Designing a minibinder for fungal profilin

The patch of profilin covered by this binder spans a short helix, neighboring beta strands and the loops beside them. It mixes hydrophobic, polar and charged side chains. Profilin is a small actin-binding protein, and this one comes from a fungus.

The target sequence is: MSWQAYVDNNLVGTGKISKAAILGLQGGVWAASSGYTISPEEQKALTAGYVNSDGVQANGVRLGGQKFFCLQANKESIYGKKGGDGVVTAKCIQCILVGEYAAPTQPGEATKVVEGLADYLRGVGY

The starting binder, with 64 residues and two helices, is: SEIREMMRELSEIYRIAKRILERLRASGRLSPREAERLEERLEELVEEIYEYLERIEEAEEEQQ

Here is the predicted structure of the unmutated complex.
């Protein structure tokens, strides 16, 4: 299955994720849903947040030109919130999954989708 | 800036409180349903405070 198919089918296609992307840990967008642009600066800040969370906690989680309050930042996940909308990211072995959700989707629904795919990818070495 | 430090502190407060709720749930002292409800209320409160901090930061930037 291609990286674009993971985005289209396993993230956006669930109906729980409004925008999604897969980012390489060494930089670069491996796949992204239509119109979802994550700038090199945003990619760098997110990757850095997995090494040291101070930046994303102080400056917010910045993705797709939006700023989210950092709810959680640890070695495997960084979550953000902006009103009824939010973002779930999960770090795999070689990539980071990004999934934005919007009201009325509940945060837990989005978390289950993104973390479920992340668990699968980690299990197969990605 | 002091406002950004408050934002960082707010994020850390949420994380610490969430960790306490998870400990209570894992030990059986708090049901999964109650843990989820308390986490949601905490999330709502911290975001409300964060929105205040954003408005203050924006106002200070416009004064420059």
């Amino acid at each position: 299955m291609s990286w674009q198919a993971y985005v289209d089918n396993n993230l956006v296609g669930t109906g729980k994720i409004s925008k999604a992307a897969i980012l390489g840990l060494q930089g670069g967008v491996w796949a992204a849903s239509s119109g979802y642009t994550i700038s090199p600066e945003e990619q760098k800040a997110l990757t850095a947040g997995y090494v040291n969370s101070d930046g994303v906690q102080a400056n917010g989680v910045r993705l797709g030109g939006q700023k989210f309050f950092c709810l959680q930042a640890n070695k495997e996940s960084i979550y953000g919130k902006k009103g009824g909308d939010g973002v779930v990211t999960a770090k795999c072995i070689q990539c980071i999954l990004v999934g934005e959700y919007a009201a009325p989707t509940q945060p837990g629904e989005a978390t289950k989708v993104v973390e479920g795919l992340a668990d699968y990818l980690r299990g197969v070495g990605y | 800036s002091e406002i950004r430090e408050m934002m960082r502190e707010l994020s850390e407060i949420y994380r610490i409180a969430k960790r306490i709720l998870e400990r209570l749930r894992a030990s059986g002292r708090l049901s999964p349903r109650e843990a989820e409800r308390l986490e949601e209320r905490l999330e709502e409160l911290v975001e409300e405070i964060y929105e205040y901090l954003e408005r203050i930061e924006e106002a200070e930037e416009e004064q420059q």

Every structure and binding outcome described here is computed rather than measured. Each step applies a few substitutions to the best design so far, called the current lead. The starting design has no reliably predicted position on profilin.

Step 1 combines M7Q, R15Q and V46A. In the prediction, this mutant looks like an improvement, and it becomes the current lead. The binder's Gln7 rests against target Ala58, while its Gln15 lies along target Leu71 and Gln72 and hydrogen-bonds to the Ala73 backbone. On the second helix, binder Ala46 meets target Phe69. Smaller side chains at 15 and 46 may let the helices settle closer, though no single substitution can take the credit.

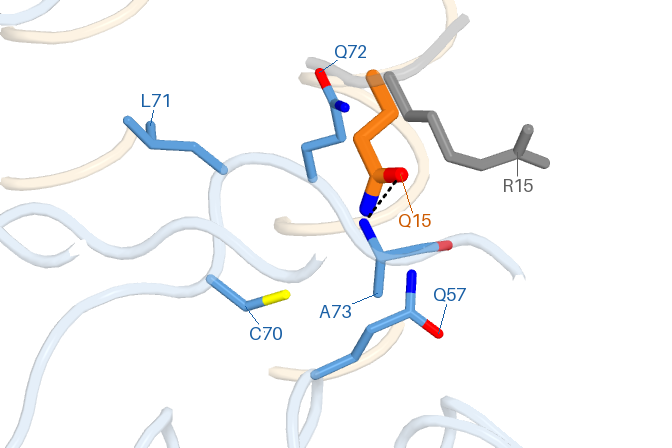
R15Q, with the old side chain in gray, the new one in orange, and target Gln57, Cys70, Leu71, Gln72 and Ala73 in blue. The close-ups each come from a single predicted structure, whose polar contacts are dashed; the text goes by what most predictions agree on, which may be fewer bonds.

Step 2 tries E12W and E54Q. With the current lead as the baseline, the pair lowers predicted affinity and is dropped. Binder Glu12 only grazes target Gln57, but binder Glu54 forms a salt bridge with target Lys67. The mutant cannot be placed with confidence, so either the lost charge or the bulky tryptophan could be responsible.

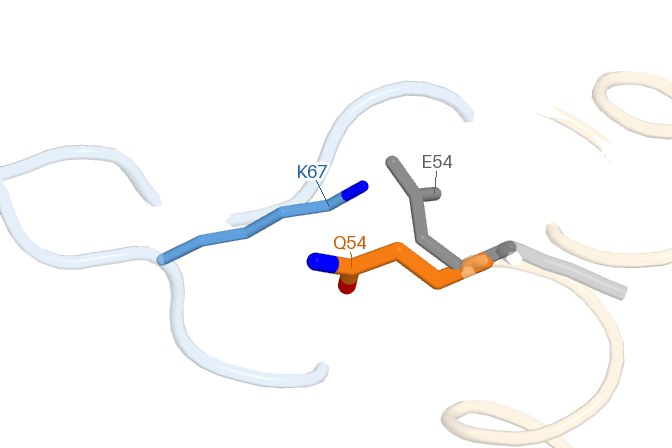
E54Q, shown with target Lys67.

Step 3 brings R8L, E12Q and R33E. Engineered into the current lead, they loosen modelled binding and are not kept. Binder Leu8 touches target Asp54, Gln57 and Ala58, as the arginine does, while positions 12 and 33 make little or no contact. Elsewhere the binder gains hydrogen bonds to the target's Leu71 backbone but loses one to Cys70, and its Leu10 and Ser11 leave target Phe69. This mixed exchange offers no clear explanation.

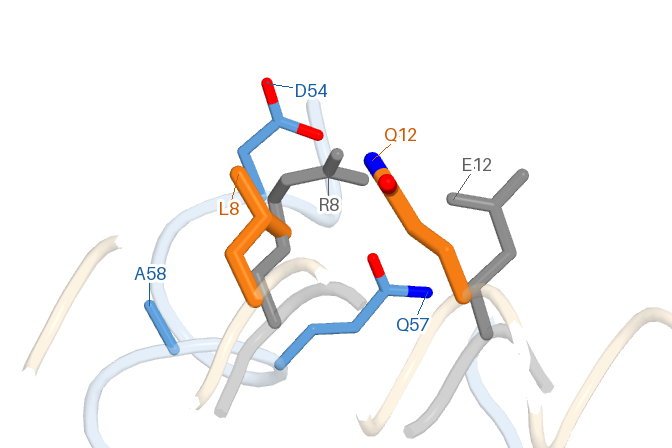
R8L and E12Q, shown with target Asp54, Gln57 and Ala58.

Step 4 pairs E12Q with Y50W. Compared with the current lead, this is predicted to enhance affinity greatly, and both are carried forward. Binder Tyr50 hydrogen-bonds to the target backbone at Ala58 and Gly60 and leans on Lys67 and Phe69. The tryptophan instead spreads over target Asn59, Gly60 and Phe69, where the glycine's lack of a side chain may leave room for a broad ring. Binder Gln12 turns a glancing contact with target Gln57 into a hydrogen bond. The binder's Arg4 also gains a hydrogen bond to target Asn59, and its Glu47 a salt bridge to target Lys81.

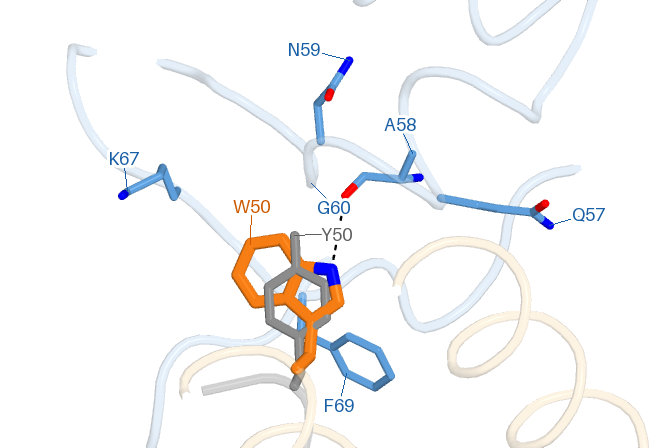
Y50W, shown with target Gln57, Ala58, Asn59, Gly60, Lys67 and Phe69.

Step 5 introduces Q7M, R8A and A17L. Honestly, the modelled mutant looks like a big step backward, and the lead stands. Binder Met7 only brushes target Ala58, where the glutamine sits snugly. Binder Ala8 loses the arginine's hydrogen bond to the target's Asp54 backbone, and position 17 stays off the interface. Binder Glu47 also loses its salt bridge, suggesting that changes on one helix can shift the other.

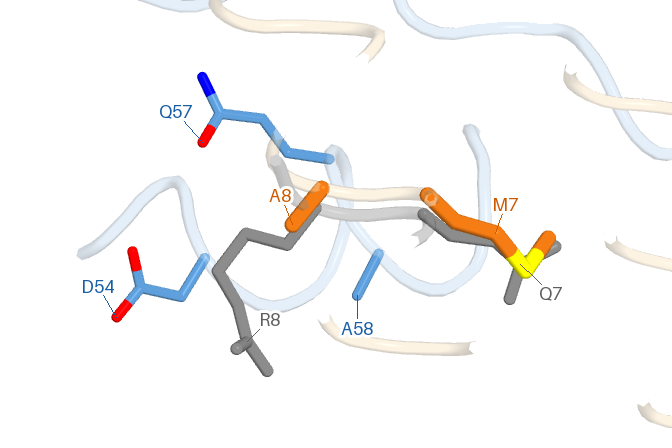
R8A and Q7M, shown with target Asp54, Gln57 and Ala58.

Step 6 tests S11R and E47G. Against the current lead, they lower computed affinity and are set aside. Binder Arg11 keeps the serine's hydrogen bond to the target's Cys70 backbone, adds one to the Gln57 backbone and reaches Phe69. But binder Gly47 gives up the glutamate's salt bridge to target Lys81 and its hydrogen bond to the Gly83 backbone. Glycine also tends to destabilize helices, so these costs may outweigh anything the arginine adds.

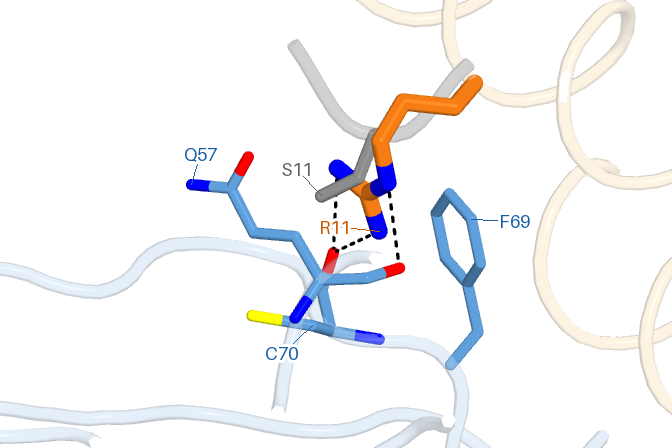
S11R, shown with target Gln57, Phe69 and Cys70.

Step 7 makes Q7E, S11N and K18G. Built into the current lead, they sharply loosen predicted binding and are discarded. In the lead, binder Gln7 meets target Ala58, binder Ser11 bonds to the target's Cys70 backbone, and binder Lys18 skims target Gln72. The mutant has no dependable docked arrangement, which leaves the cause open.

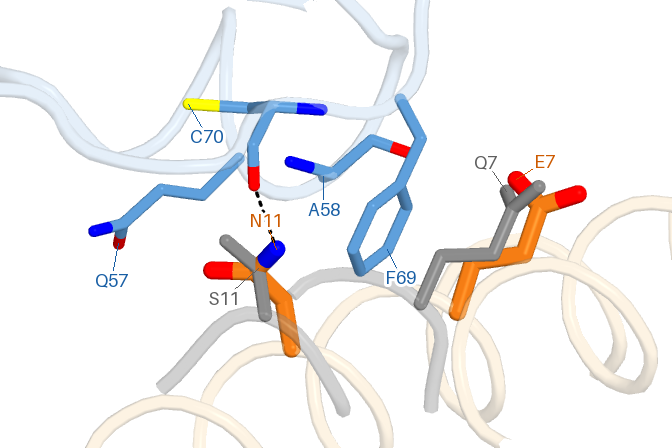
S11N and Q7E, shown with target Gln57, Ala58, Phe69 and Cys70.

Step 8 combines R4A, R8L and E44D. Compared with the current lead, the set is predicted to reduce affinity, so it is dropped. Binder Ala4 loses the arginine's hydrogen bond to target Asn59 and most of its contact with Ala58. Binder Leu8 touches only target Asp54, without the arginine's backbone hydrogen bond. A new salt bridge from binder Asp44 to target Lys81 apparently does not compensate.

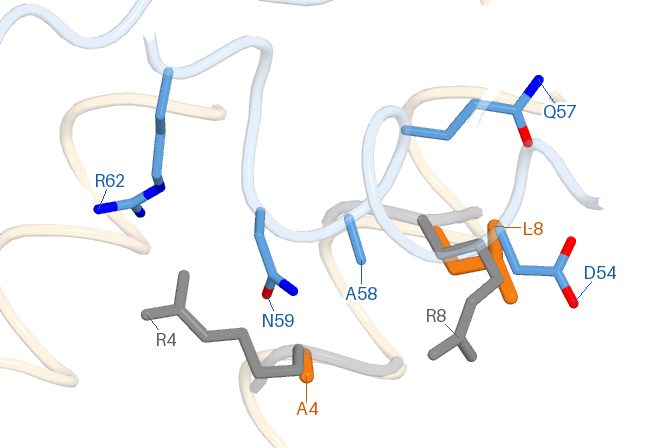
R8L and R4A, shown with target Asp54, Gln57, Ala58, Asn59 and Arg62.

Step 9 turns acids into amides with E54Q and E58N. In the prediction, this looks like a major setback, and the lead is unchanged. Binder Glu54 forms salt bridges with target Arg62 and Lys67, and binder Glu58 pairs with the same lysine. Afterward, binder Gln54 offers only a hydrogen bond to that lysine, and binder Asn58 makes no lasting contact. This basic patch seems to need negative charge, which a neutral amide cannot supply.

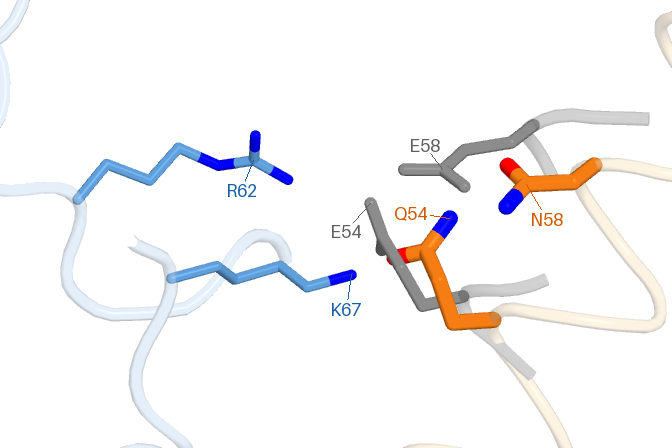
E54Q and E58N, shown with target Arg62 and Lys67.

Step 10 tries R4A and R8L with A59E. With the current lead as the baseline, they lower expected affinity steeply and are rejected. Binder position 59 is off the interface before and after. As in step 8, binder Ala4 loses the hydrogen bond to target Asn59, and binder Leu8 touches only target Asp54. The contacts do not explain why the drop is larger here.

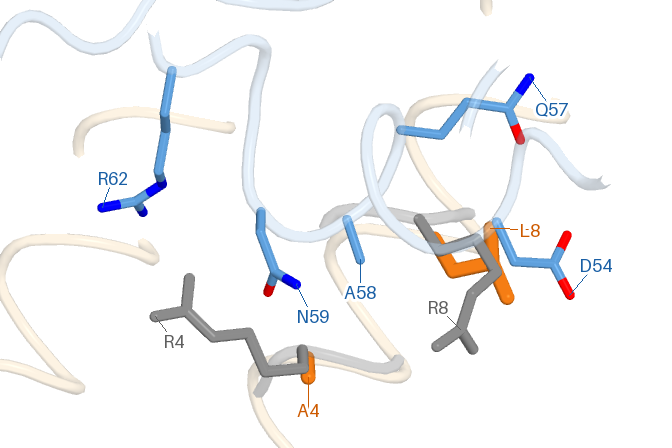
R8L and R4A, shown with target Asp54, Gln57, Ala58, Asn59 and Arg62.

Step 11 brings Q12L and W50N. Engineered into the current lead, they greatly loosen modelled binding, and neither stays. Binder Asn50 still touches target Phe69 but no longer covers Asn59 and Gly60. Binder Leu12 lies against target Gln57 without the glutamine's hydrogen bond. This fits a preference for a large ring at 50, although position 12 has again changed alongside it.

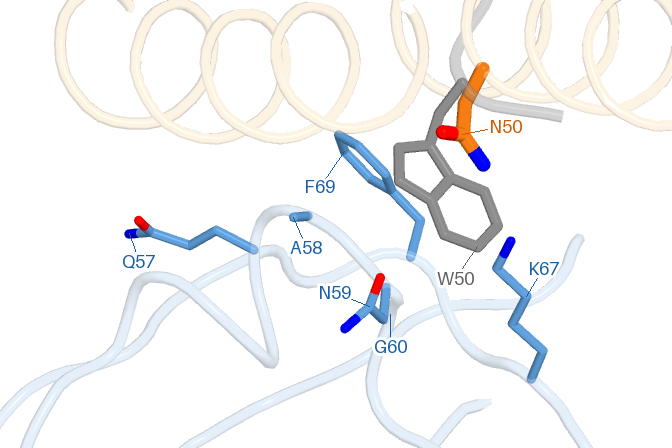
W50N, shown with target Gln57, Ala58, Asn59, Gly60, Lys67 and Phe69.

Step 12 pairs R8M with E43W. Relative to the current lead, this is predicted to reduce affinity substantially, and it is dropped. Binder Arg8 lies along the target's short helix, and binder Glu43 sits against target Leu71 and Lys81. Tryptophan might crowd that spot, but the mutant has no trustworthy placement to check this against.

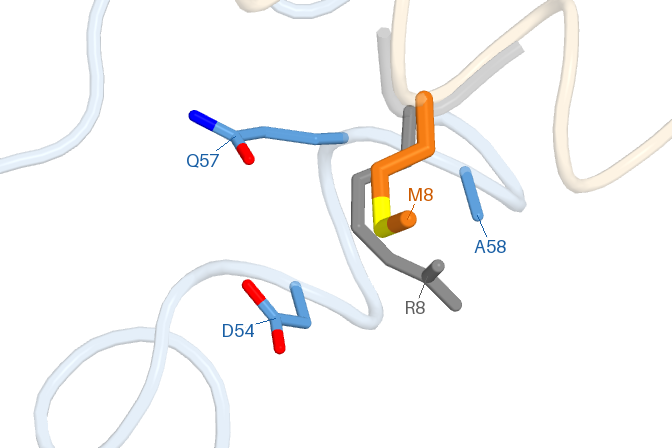
R8M, shown with target Asp54, Gln57 and Ala58.

Step 13 introduces E47Q and E54P. Honestly, the computed result looks like a step backward, so the lead holds. Binder Gln47 keeps the hydrogen bond to the target's Gly83 backbone but loses the salt bridge to Lys81. Binder Pro54 abandons target Arg62 and Lys67, and binder Glu58 loses its salt bridge too. Lost charge pairing is a plausible cause, and proline may also distort the helix.

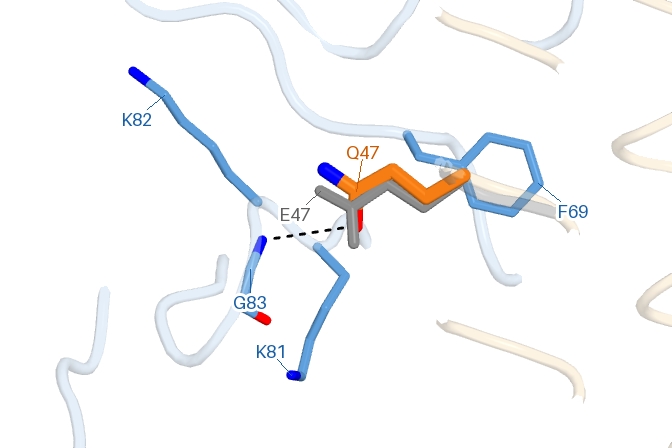
E47Q, shown with target Phe69, Lys81, Lys82 and Gly83.

Step 14 tests R8L and E57R. Against the current lead, they raise predicted affinity, and both are carried forward. Binder Leu8 again keeps only target Asp54 of the arginine's partners. The binder's Gln15 and Lys18 gain hydrogen bonds to the target's Leu71 backbone, while its Ser11 and Gln12 lose theirs. Binder Arg57, replacing a glutamate with no stable contact, approaches the like charges of target Arg62 and Lys67, so the contacts do not readily explain the gain. Still, Leu8 can evidently be tolerated, which casts suspicion on R4A in steps 8 and 10.

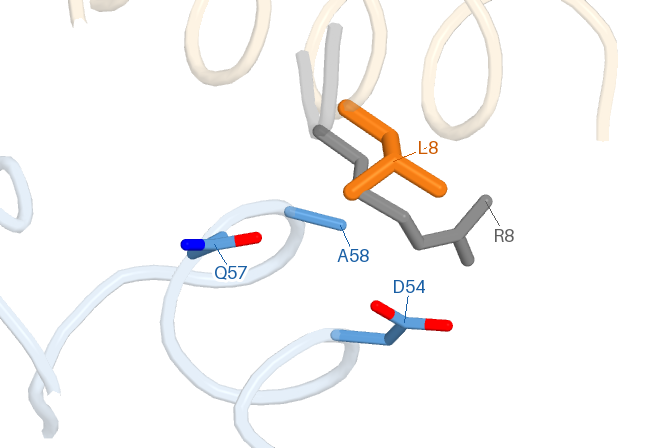
R8L, shown with target Asp54, Gln57 and Ala58.

Step 15 makes I16R and R33E. Built into the current lead, they tighten modelled binding, giving a new lead. Neither position holds a contact with profilin before or after, so the interface offers no explanation. An effect on the binder's own fold or charge distribution is possible.

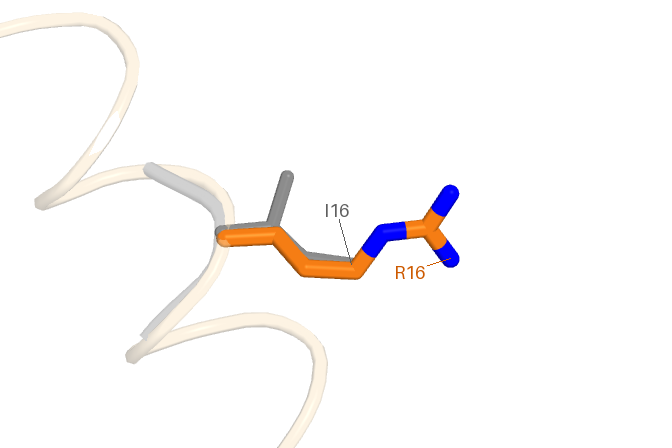
I16R, with no target residue close enough to be drawn.

Step 16 combines E54P and R57Y. Compared with the current lead, the pair is predicted to reduce affinity severely and is discarded. In this lead, binder Arg57 hydrogen-bonds to target Asn59, and binder Glu54 pairs with target Arg62 and Lys67. Neither replacement engages the target, and binder Glu58 again loses its salt bridge. As in step 13, lost charge and a disturbed helix may both contribute.

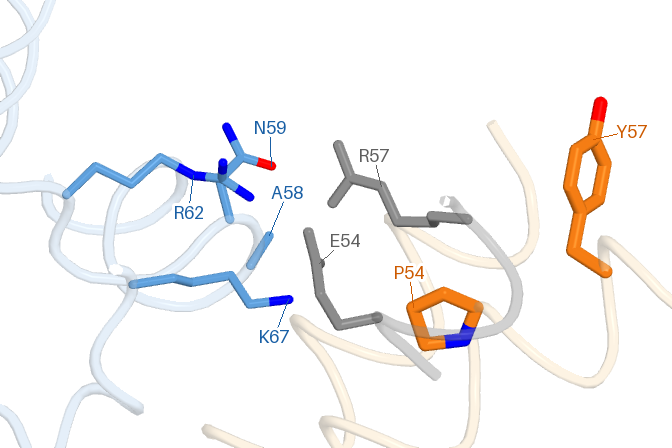
E54P and R57Y, shown with target Ala58, Asn59, Arg62 and Lys67.

Step 17 tries L8N and Q15M. In the model, this mutant looks like a setback, and it is not kept. Binder Asn8 leaves target Asp54 and only grazes Ala58. Binder Met15 lacks the amide with which glutamine bonds to the target's Leu71 backbone. Binder Tyr14 picks up a bond to that backbone, but seemingly does not make up the difference.

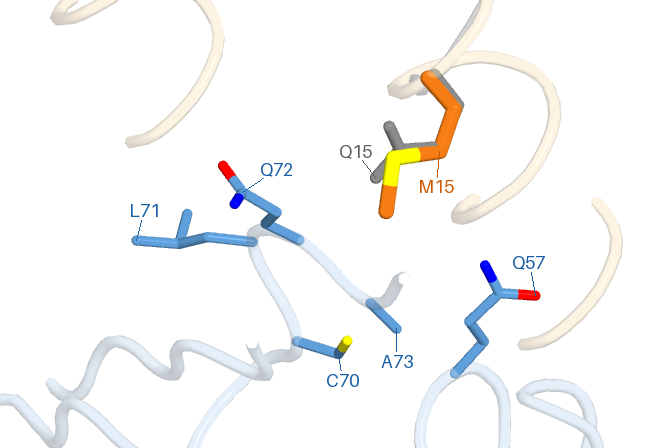
Q15M, shown with target Gln57, Cys70, Leu71, Gln72 and Ala73.

Step 18 brings L8I and E47K. With the current lead as the baseline, they lower computed affinity by a wide margin and are dropped. Binder Ile8 keeps contact with target Asp54 and adds Ala58. Binder Lys47 retains only target Phe69, losing Lys81, Lys82 and the Gly83 backbone. A positive charge facing the target's lysines is the likelier problem.

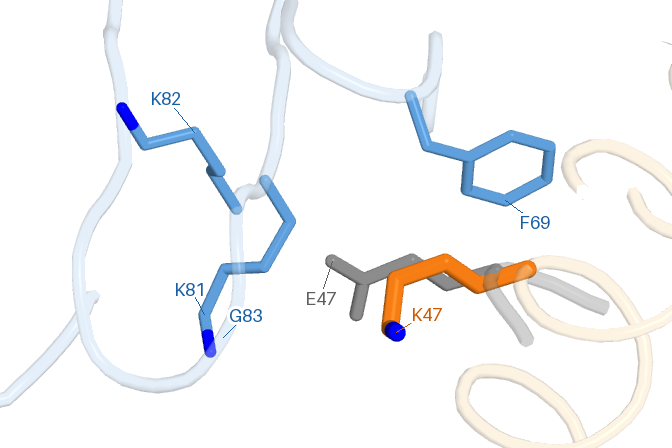
E47K, shown with target Phe69, Lys81, Lys82 and Gly83.

The best design overall is the lead from step 15, carrying M7Q, R8L, E12Q, R15Q, I16R, R33E, V46A, Y50W and E57R. It is predicted to bind far better than the start, with a confidently modelled interface.

Its sequence is: SEIREMQLELSQIYQRAKRILERLRASGRLSPEEAERLEERLEELAEEIWEYLERIREAEEEQQ

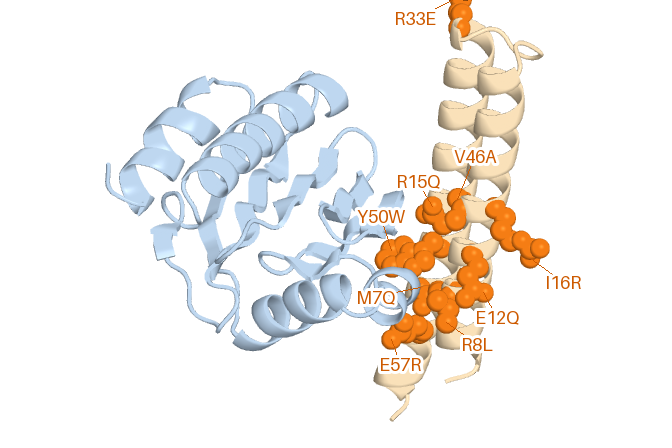
The final complex, with profilin in pale blue, the binder in pale orange, and side chains that differ from the start as orange spheres.

The predictions favor a binder that surrounds the target's hydrophobic Phe69 and answers the nearby positive charges with acids. The binder's Tyr14, small Ala46 and large aromatic Trp50 gather around that ring, with the tryptophan extending over target Asn59 and Gly60. Binder Glu47 pairs with target Lys81, binder Glu54 with target Arg62 and Lys67, and binder Glu58 with target Lys67.

On the first helix, the favored side chains are mostly hydrogen-bond donors: binder Arg4 for target Asn59, and binder Gln15 and Lys18 for the target's Leu71 backbone. The binder's Gln7, Leu8 and Ser11 fit against the target's short helix. Because substitutions always come in groups here, each preference is an inference. With that caution, the predictions argue against neutralizing or reversing the acids at binder positions 47, 54 and 58, shrinking its Arg4 or Trp50, and putting proline or glycine into the contacting helices.